# Fitting a minibinder to a HEPN AbiU2-like domain

The surface this minibinder covers is a helical face, part polar and part greasy, flanked by loops bearing phenylalanines. It belongs to a HEPN AbiU2-like domain-containing protein from Gammaproteobacteria.

Target: MSQIDTLESFFSETIQKMERQFTSHEFFLKLLHSHQSEYVAALASYSDPMPFRKLHCALTECLKKLDGKSITVQQTNYPSRDIFGIASTTTLWRKK

Starting binder: MKLTEKKKEEIRILLKFAPNFEALREAIEKLLKEPSSKEEAIDYLKEAMKKSNSHPAKEIAYLIALILFGEEFFEEFKKIINE

Structure prediction before any mutation:
Amino acid sequence: MSQIDTLESFFSETIQKMERQFTSHEFFLKLLHSHQSEYVAALASYSDPMPFRKLHCALTECLKKLDGKSITVQQTNYPSRDIFGIASTTTLWRKK
Amino acid sequence: MKLTEKKKEEIRILLKFAPNFEALREAIEKLLKEPSSKEEAIDYLKEAMKKSNSHPAKEIAYLIALILFGEEFFEEFKKIINE
Repeated sequence: MSQIDTLESFFSETIQKMERQFTSHEFFLKLLHSHQSEYVAALASYSDPMPFRKLHCALTECLKKLDGKSITVQQTNYPSRDIFGIASTTTLWRKK
Repeated sequence: MKLTEKKKEEIRILLKFAPNFEALREAIEKLLKEPSSKEEAIDYLKEAMKKSNSHPAKEIAYLIALILFGEEFFEEFKKIINE
């Protein structure tokens, strides 16, 4: 079971903890707070100098699998600050 | 300030991602030697951020703050660094 698969196994419970609408950034932060050791292990699996970007891209692909099921895309390119407080864009999701 | 072995191991793992910036590596090594206080630990991270102009270094520093101080202080730390 890969490090990404492990984090994905927590997605259902993590979505239950989210507000009715949430950004991908808010989701990653909740996942990090709830499953810190698993998040750090997944991050450490990358040898890339930008491991957060790689990890968050992989997790976004996992979230996209749930589009039209437990969550749905509300808006793309939504202005947001990332988990580090830096201006960015992200996907705004809505729970079904 | 006492660190559990779990926190030490997580911080040590992040040494892998300390970029080629001496200040961030130094801060991590000082944290592993257990600072005398929470304030001293914060100062090490702040000093590393002042010496660095690297986006990846800031990202690692934020994660270290989360590991050390938990979710409740993580937001406060982001305010301090973004000043």

The 83-residue binder lays helix 1 along target residues Q36 to A44, while helices 4 and 5 cover target L29, L32, H33, F52 and F84. Every structure and binding outcome here is a prediction, with no measurement behind it. Each mutant is built on, and compared with, the best binder so far, the incumbent.

## Helices 4 and 5 against the loops

Problem: Binder P56, in helix 4, grazes target P49. Does P56->T impair binding?

Solution: No, predicted binding improves greatly, and this mutant becomes the incumbent. T56 hydrogen-bonds to the backbone of target P49 and rests against P51, though binder H55 leaves target I86. Threonine probably helps by donating a hydrogen bond, which proline cannot.

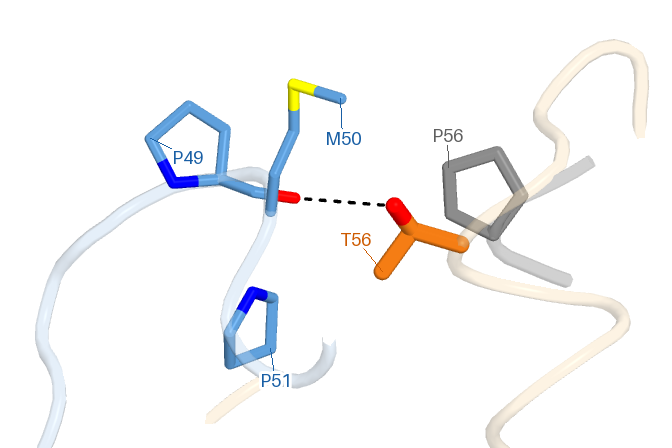
P56->T, with the old side chain gray, the new one orange, and target P49, M50 and P51 blue. These views use one predicted model apiece and draw its polar contacts as dashes; only those that persist from model to model count as bonds in the text.

Problem: Binder F74, in helix 5, brushes target L29, I83 and F84. Is binding enhanced by F74->I?

Solution: No, predicted binding is diminished. I74 makes no lasting target contact, suggesting that the ring's reach matters.

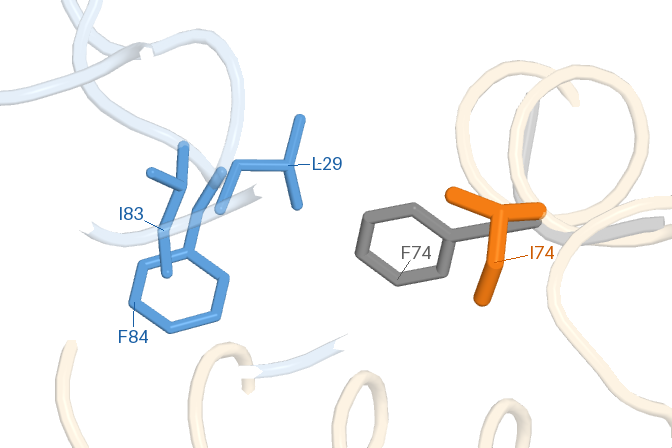
F74->I beside target L29, I83 and F84.

Problem: In helix 4, I60 sits against target F52, and I67 skims target Q36 and V40. Is I60->M with I67->W an upgrade?

Solution: No, it's a large predicted downgrade. The binder cannot be placed reliably. Tryptophan may crowd the interface, but neither mutation is tested alone.

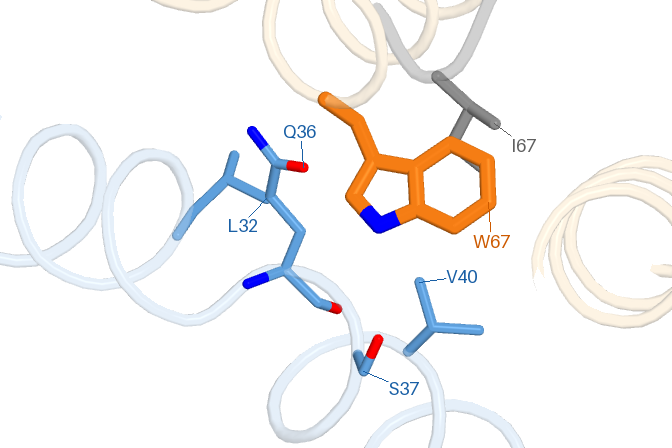
I67->W beside target L32, Q36, S37 and V40.

## Along the target's helical face

Problem: In helix 1, E10 hydrogen-bonds to target Q36 and S37, and K16 to the backbone of target A44 and Y46. Do E10->M and K16->V impair binding?

Solution: No, they improve predicted binding, and both are kept. The hydrogen bonds go, but M10 lies across target Q36, S37 and V40, V16 still meets target A44, and binder L63 gains target Y39. Nonpolar packing may suit this face better than polar bonds that compete with water.

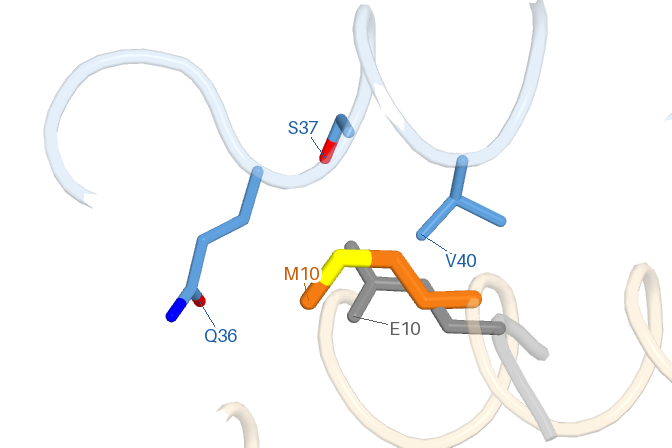
E10->M beside target Q36, S37 and V40.

Problem: Binder F17, in helix 1, nestles against target L43, A44 and P51. Is binding enhanced by F17->L?

Solution: No, modelled binding is diminished. L17 keeps target L43 and A44 but misses P51, and binder V16 loses target A44. The smaller side chain probably covers this patch less fully.

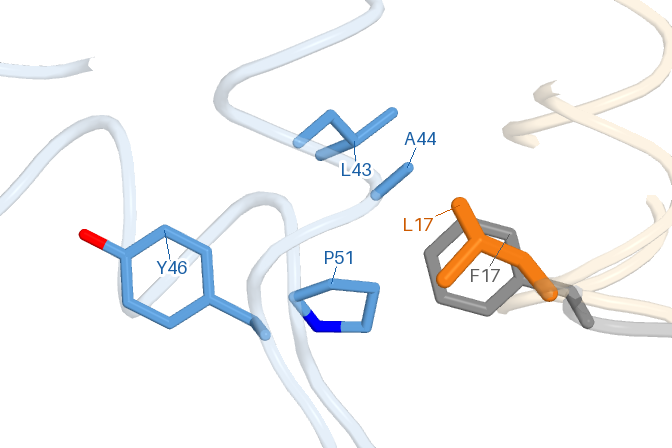
F17->L beside target L43, A44, Y46 and P51.

Problem: In helix 4, E59 lies against target F52 and F84, while I67 grazes target Q36 and V40. Is E59->D with I67->S an upgrade?

Solution: No, it's a steep computed downgrade. No trustworthy docked arrangement emerges. Both replacements are shorter, so lost packing is plausible at either site.

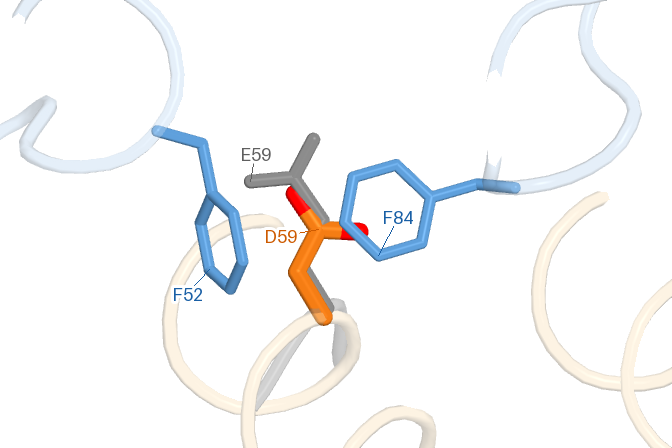
E59->D beside target F52 and F84.

Problem: K6, in helix 1, just reaches target S37, and binder I60 contacts target F52. Do K6->H and I60->L impair binding?

Solution: Yes, predicted binding is impaired. H6 hydrogen-bonds to target S37 and L60 still meets target F52, so the contacts do not explain the loss.

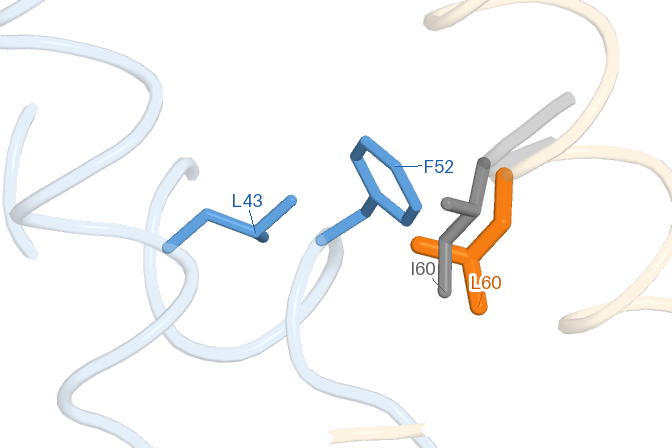
I60->L beside target L43 and F52.

Problem: Binder K6 has only that glancing contact with target S37. Is binding enhanced by K6->R?

Solution: No, predicted binding is essentially unaltered, and the incumbent stays. R6 merely brushes target Q36 and S37, so one long cation seems as good as another here.

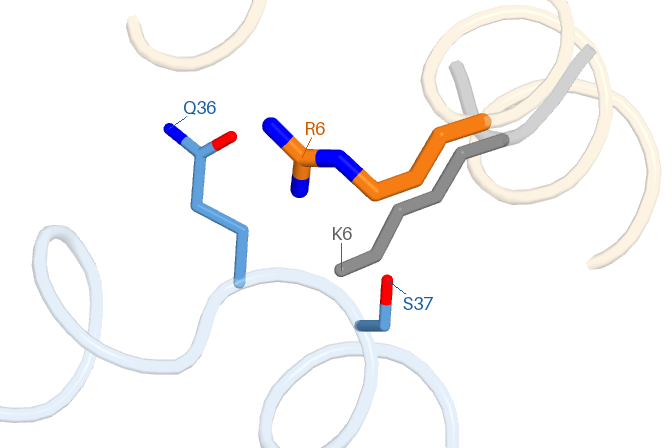
K6->R beside target Q36 and S37.

## Between the F84 loop and the helical face

Problem: Y62, in helix 4, leans on target F84 and hydrogen-bonds to the I83 backbone. N82, in helix 5, skims target F84, G85 and I86. Is Y62->E with N82->Y an upgrade?

Solution: No, it's a large predicted downgrade. E62 still meets target F84 but lacks the hydrogen bond, and Y82 finds no stable partner. Trading a ring for a charge beside phenylalanine may be costly, though either mutation could contribute.

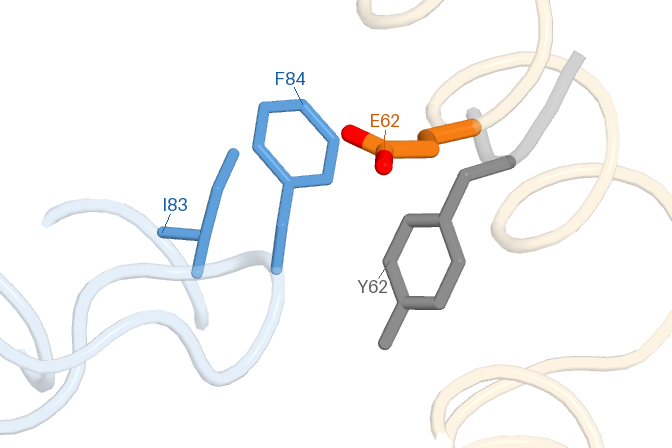
Y62->E beside target I83 and F84.

Problem: Binder M10 covers target Q36, S37 and V40, and its helix 1 neighbor I13 also meets V40. E71, in helix 5, touches target H33. Do M10->E, I13->E and E71->P impair binding?

Solution: Yes, modelled binding is severely impaired. The binder shifts: both glutamates turn to target Q36, E13 also bonds to target S37, and neither covers V40. P71 keeps target H33. Uncovering the valine is a plausible cost, and proline may also disturb helix 5.

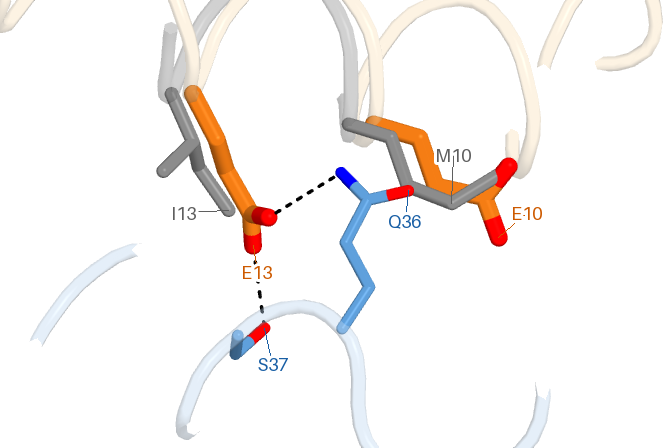
M10->E and I13->E beside target Q36 and S37, with the old binder laid onto the new pose.

Problem: Binder E59 contacts target F52 and F84. Along the same helix, L66 grazes target L29, L32, H33 and Q36, and I67 grazes target Q36 and V40. Is binding enhanced by E59->G, L66->F and I67->H?

Solution: No, predicted binding is sharply diminished. The binder's placement is too uncertain to read contacts. Glycine could loosen the helix, or the new rings could crowd the target.

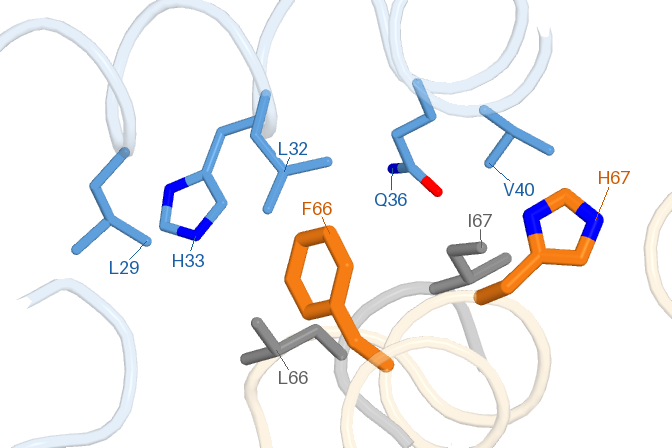
L66->F and I67->H beside target L29, L32, H33, Q36 and V40.

Problem: Binder F17 covers target L43, A44 and P51, binder T56 also meets P51, and I81, in helix 5, touches target F84. Are F17->K, T56->A and I81->K an upgrade?

Solution: No, they are a major computed downgrade. K17 hydrogen-bonds to the backbone of target A44 but abandons L43 and P51, A56 loses steady contact, and K81 keeps target F84. Stripping the packing around P51 probably contributes.

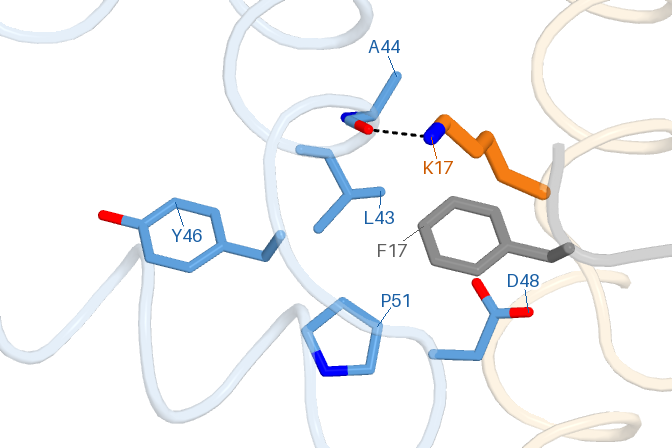
F17->K beside target L43, A44, Y46, D48 and P51.

## The rim and beyond

Problem: K78, in helix 5, rests on target F84 and G85. Does K78->R impair binding?

Solution: No; predicted binding is left intact, and the incumbent stays. R78 keeps target G85 but sits near the like-charged target R81, while binder I81 gains target I86. These effects may cancel.

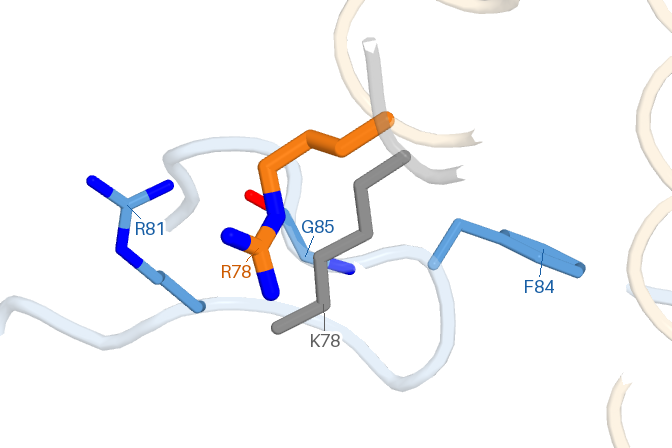
K78->R beside target R81, F84 and G85.

Problem: I11, in helix 1, has no persistent target contact. Is binding enhanced by I11->F?

Solution: Yes, predicted binding is enhanced, and the mutation is kept. F11 makes no steady contact either, so any effect is probably indirect. Elsewhere, binder T56 gains a hydrogen bond to target D48 and binder E71 meets target L29, perhaps because the helices settle differently.

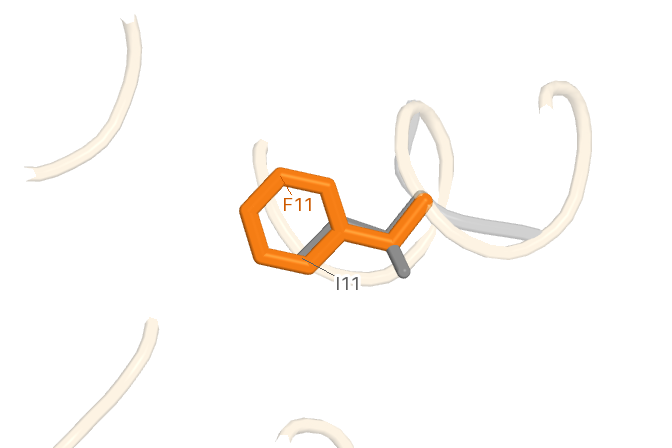
I11->F, with no target residue close enough to be drawn.

## Around target F52 and F84

Problem: Binder F21, in a loop, brushes target D48. Binder E59 meets target F52 and F84, and binder Y62 also meets F84. Are F21->L, E59->K and Y62->E an upgrade?

Solution: No, they are a large predicted downgrade. The model finds no dependable placement. Y62->E again accompanies a heavy loss, which is suggestive but does not isolate it.

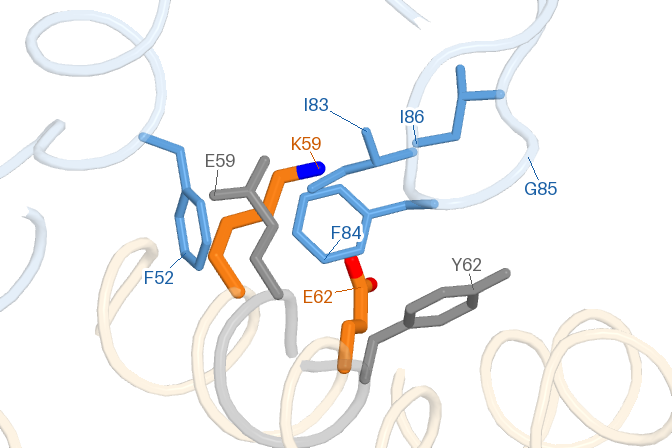
E59->K and Y62->E beside target F52, I83, F84, G85 and I86.

Problem: Binder F17 covers target L43, A44 and P51, while binder E59 and Y62 share target F84, with E59 also on target F52. Do F17->L, E59->Q and Y62->F impair binding?

Solution: No, they improve predicted binding, and all are kept. Q59 and F62 retain their partners, binder L66 gains target L32 and F84, and binder F74 gains target I83. Binder L17, V16 and E71 lose target P51, A44 and L29, respectively. Since F17->L hurts on its own in an earlier incumbent, the gain likely comes from less polar surroundings for target F84, through Q59, F62 or both.

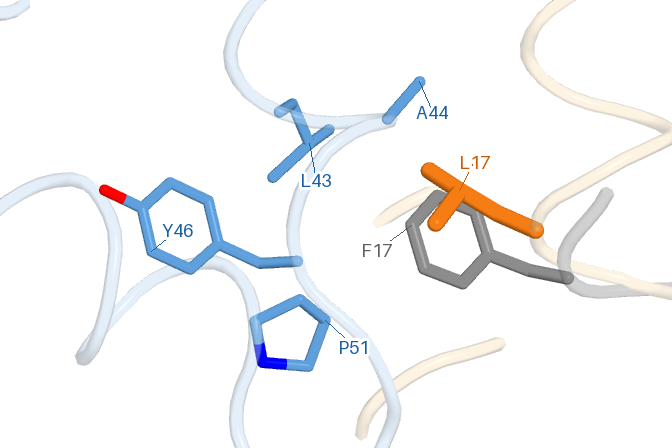
F17->L beside target L43, A44, Y46 and P51.

## What this target wants

That last mutant is the overall best, predicted to bind far better than the start. It carries E10->M, I11->F, K16->V, F17->L, P56->T, E59->Q and Y62->F.

Final binder: MKLTEKKKEMFRILLVLAPNFEALREAIEKLLKEPSSKEEAIDYLKEAMKKSNSHTAKQIAFLIALILFGEEFFEEFKKIINE

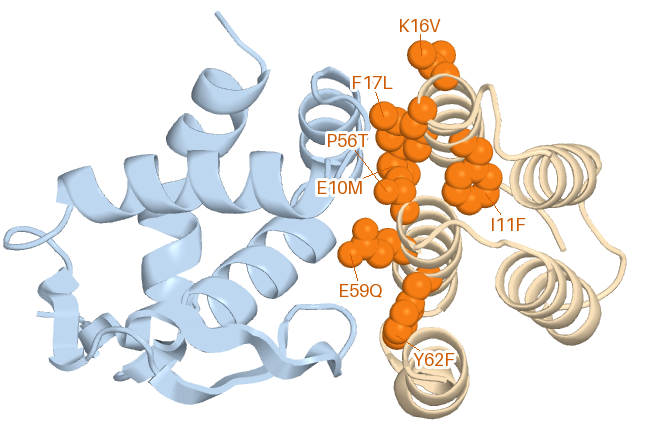
The final complex, target pale blue and binder pale orange, with side chains that differ from the start as orange spheres.

The predictions favor a largely nonpolar binder face. Binder M10, I13 and L14 cover target V40, and a hydrophobe at 17 covers target L43 and A44, with phenylalanine beating leucine in the direct comparison. Threonine at 56, the largest single gain, offers a small hydrogen-bonding side chain to the target's D48–P51 loop. Around target F52 and F84, the favored binder has glutamine at 59, rings at 62 and 74, and aliphatic side chains at 60, 63, 66 and 81. Phenylalanine at 11 helps from outside the interface.

The predictions disfavor swapping the ring at binder position 74 for isoleucine. More tentatively, because the evidence comes from combined mutations, they argue against charges at 10, 13, 17 and 62, against shortening 59 or making it positive, and against replacing I60 or I67.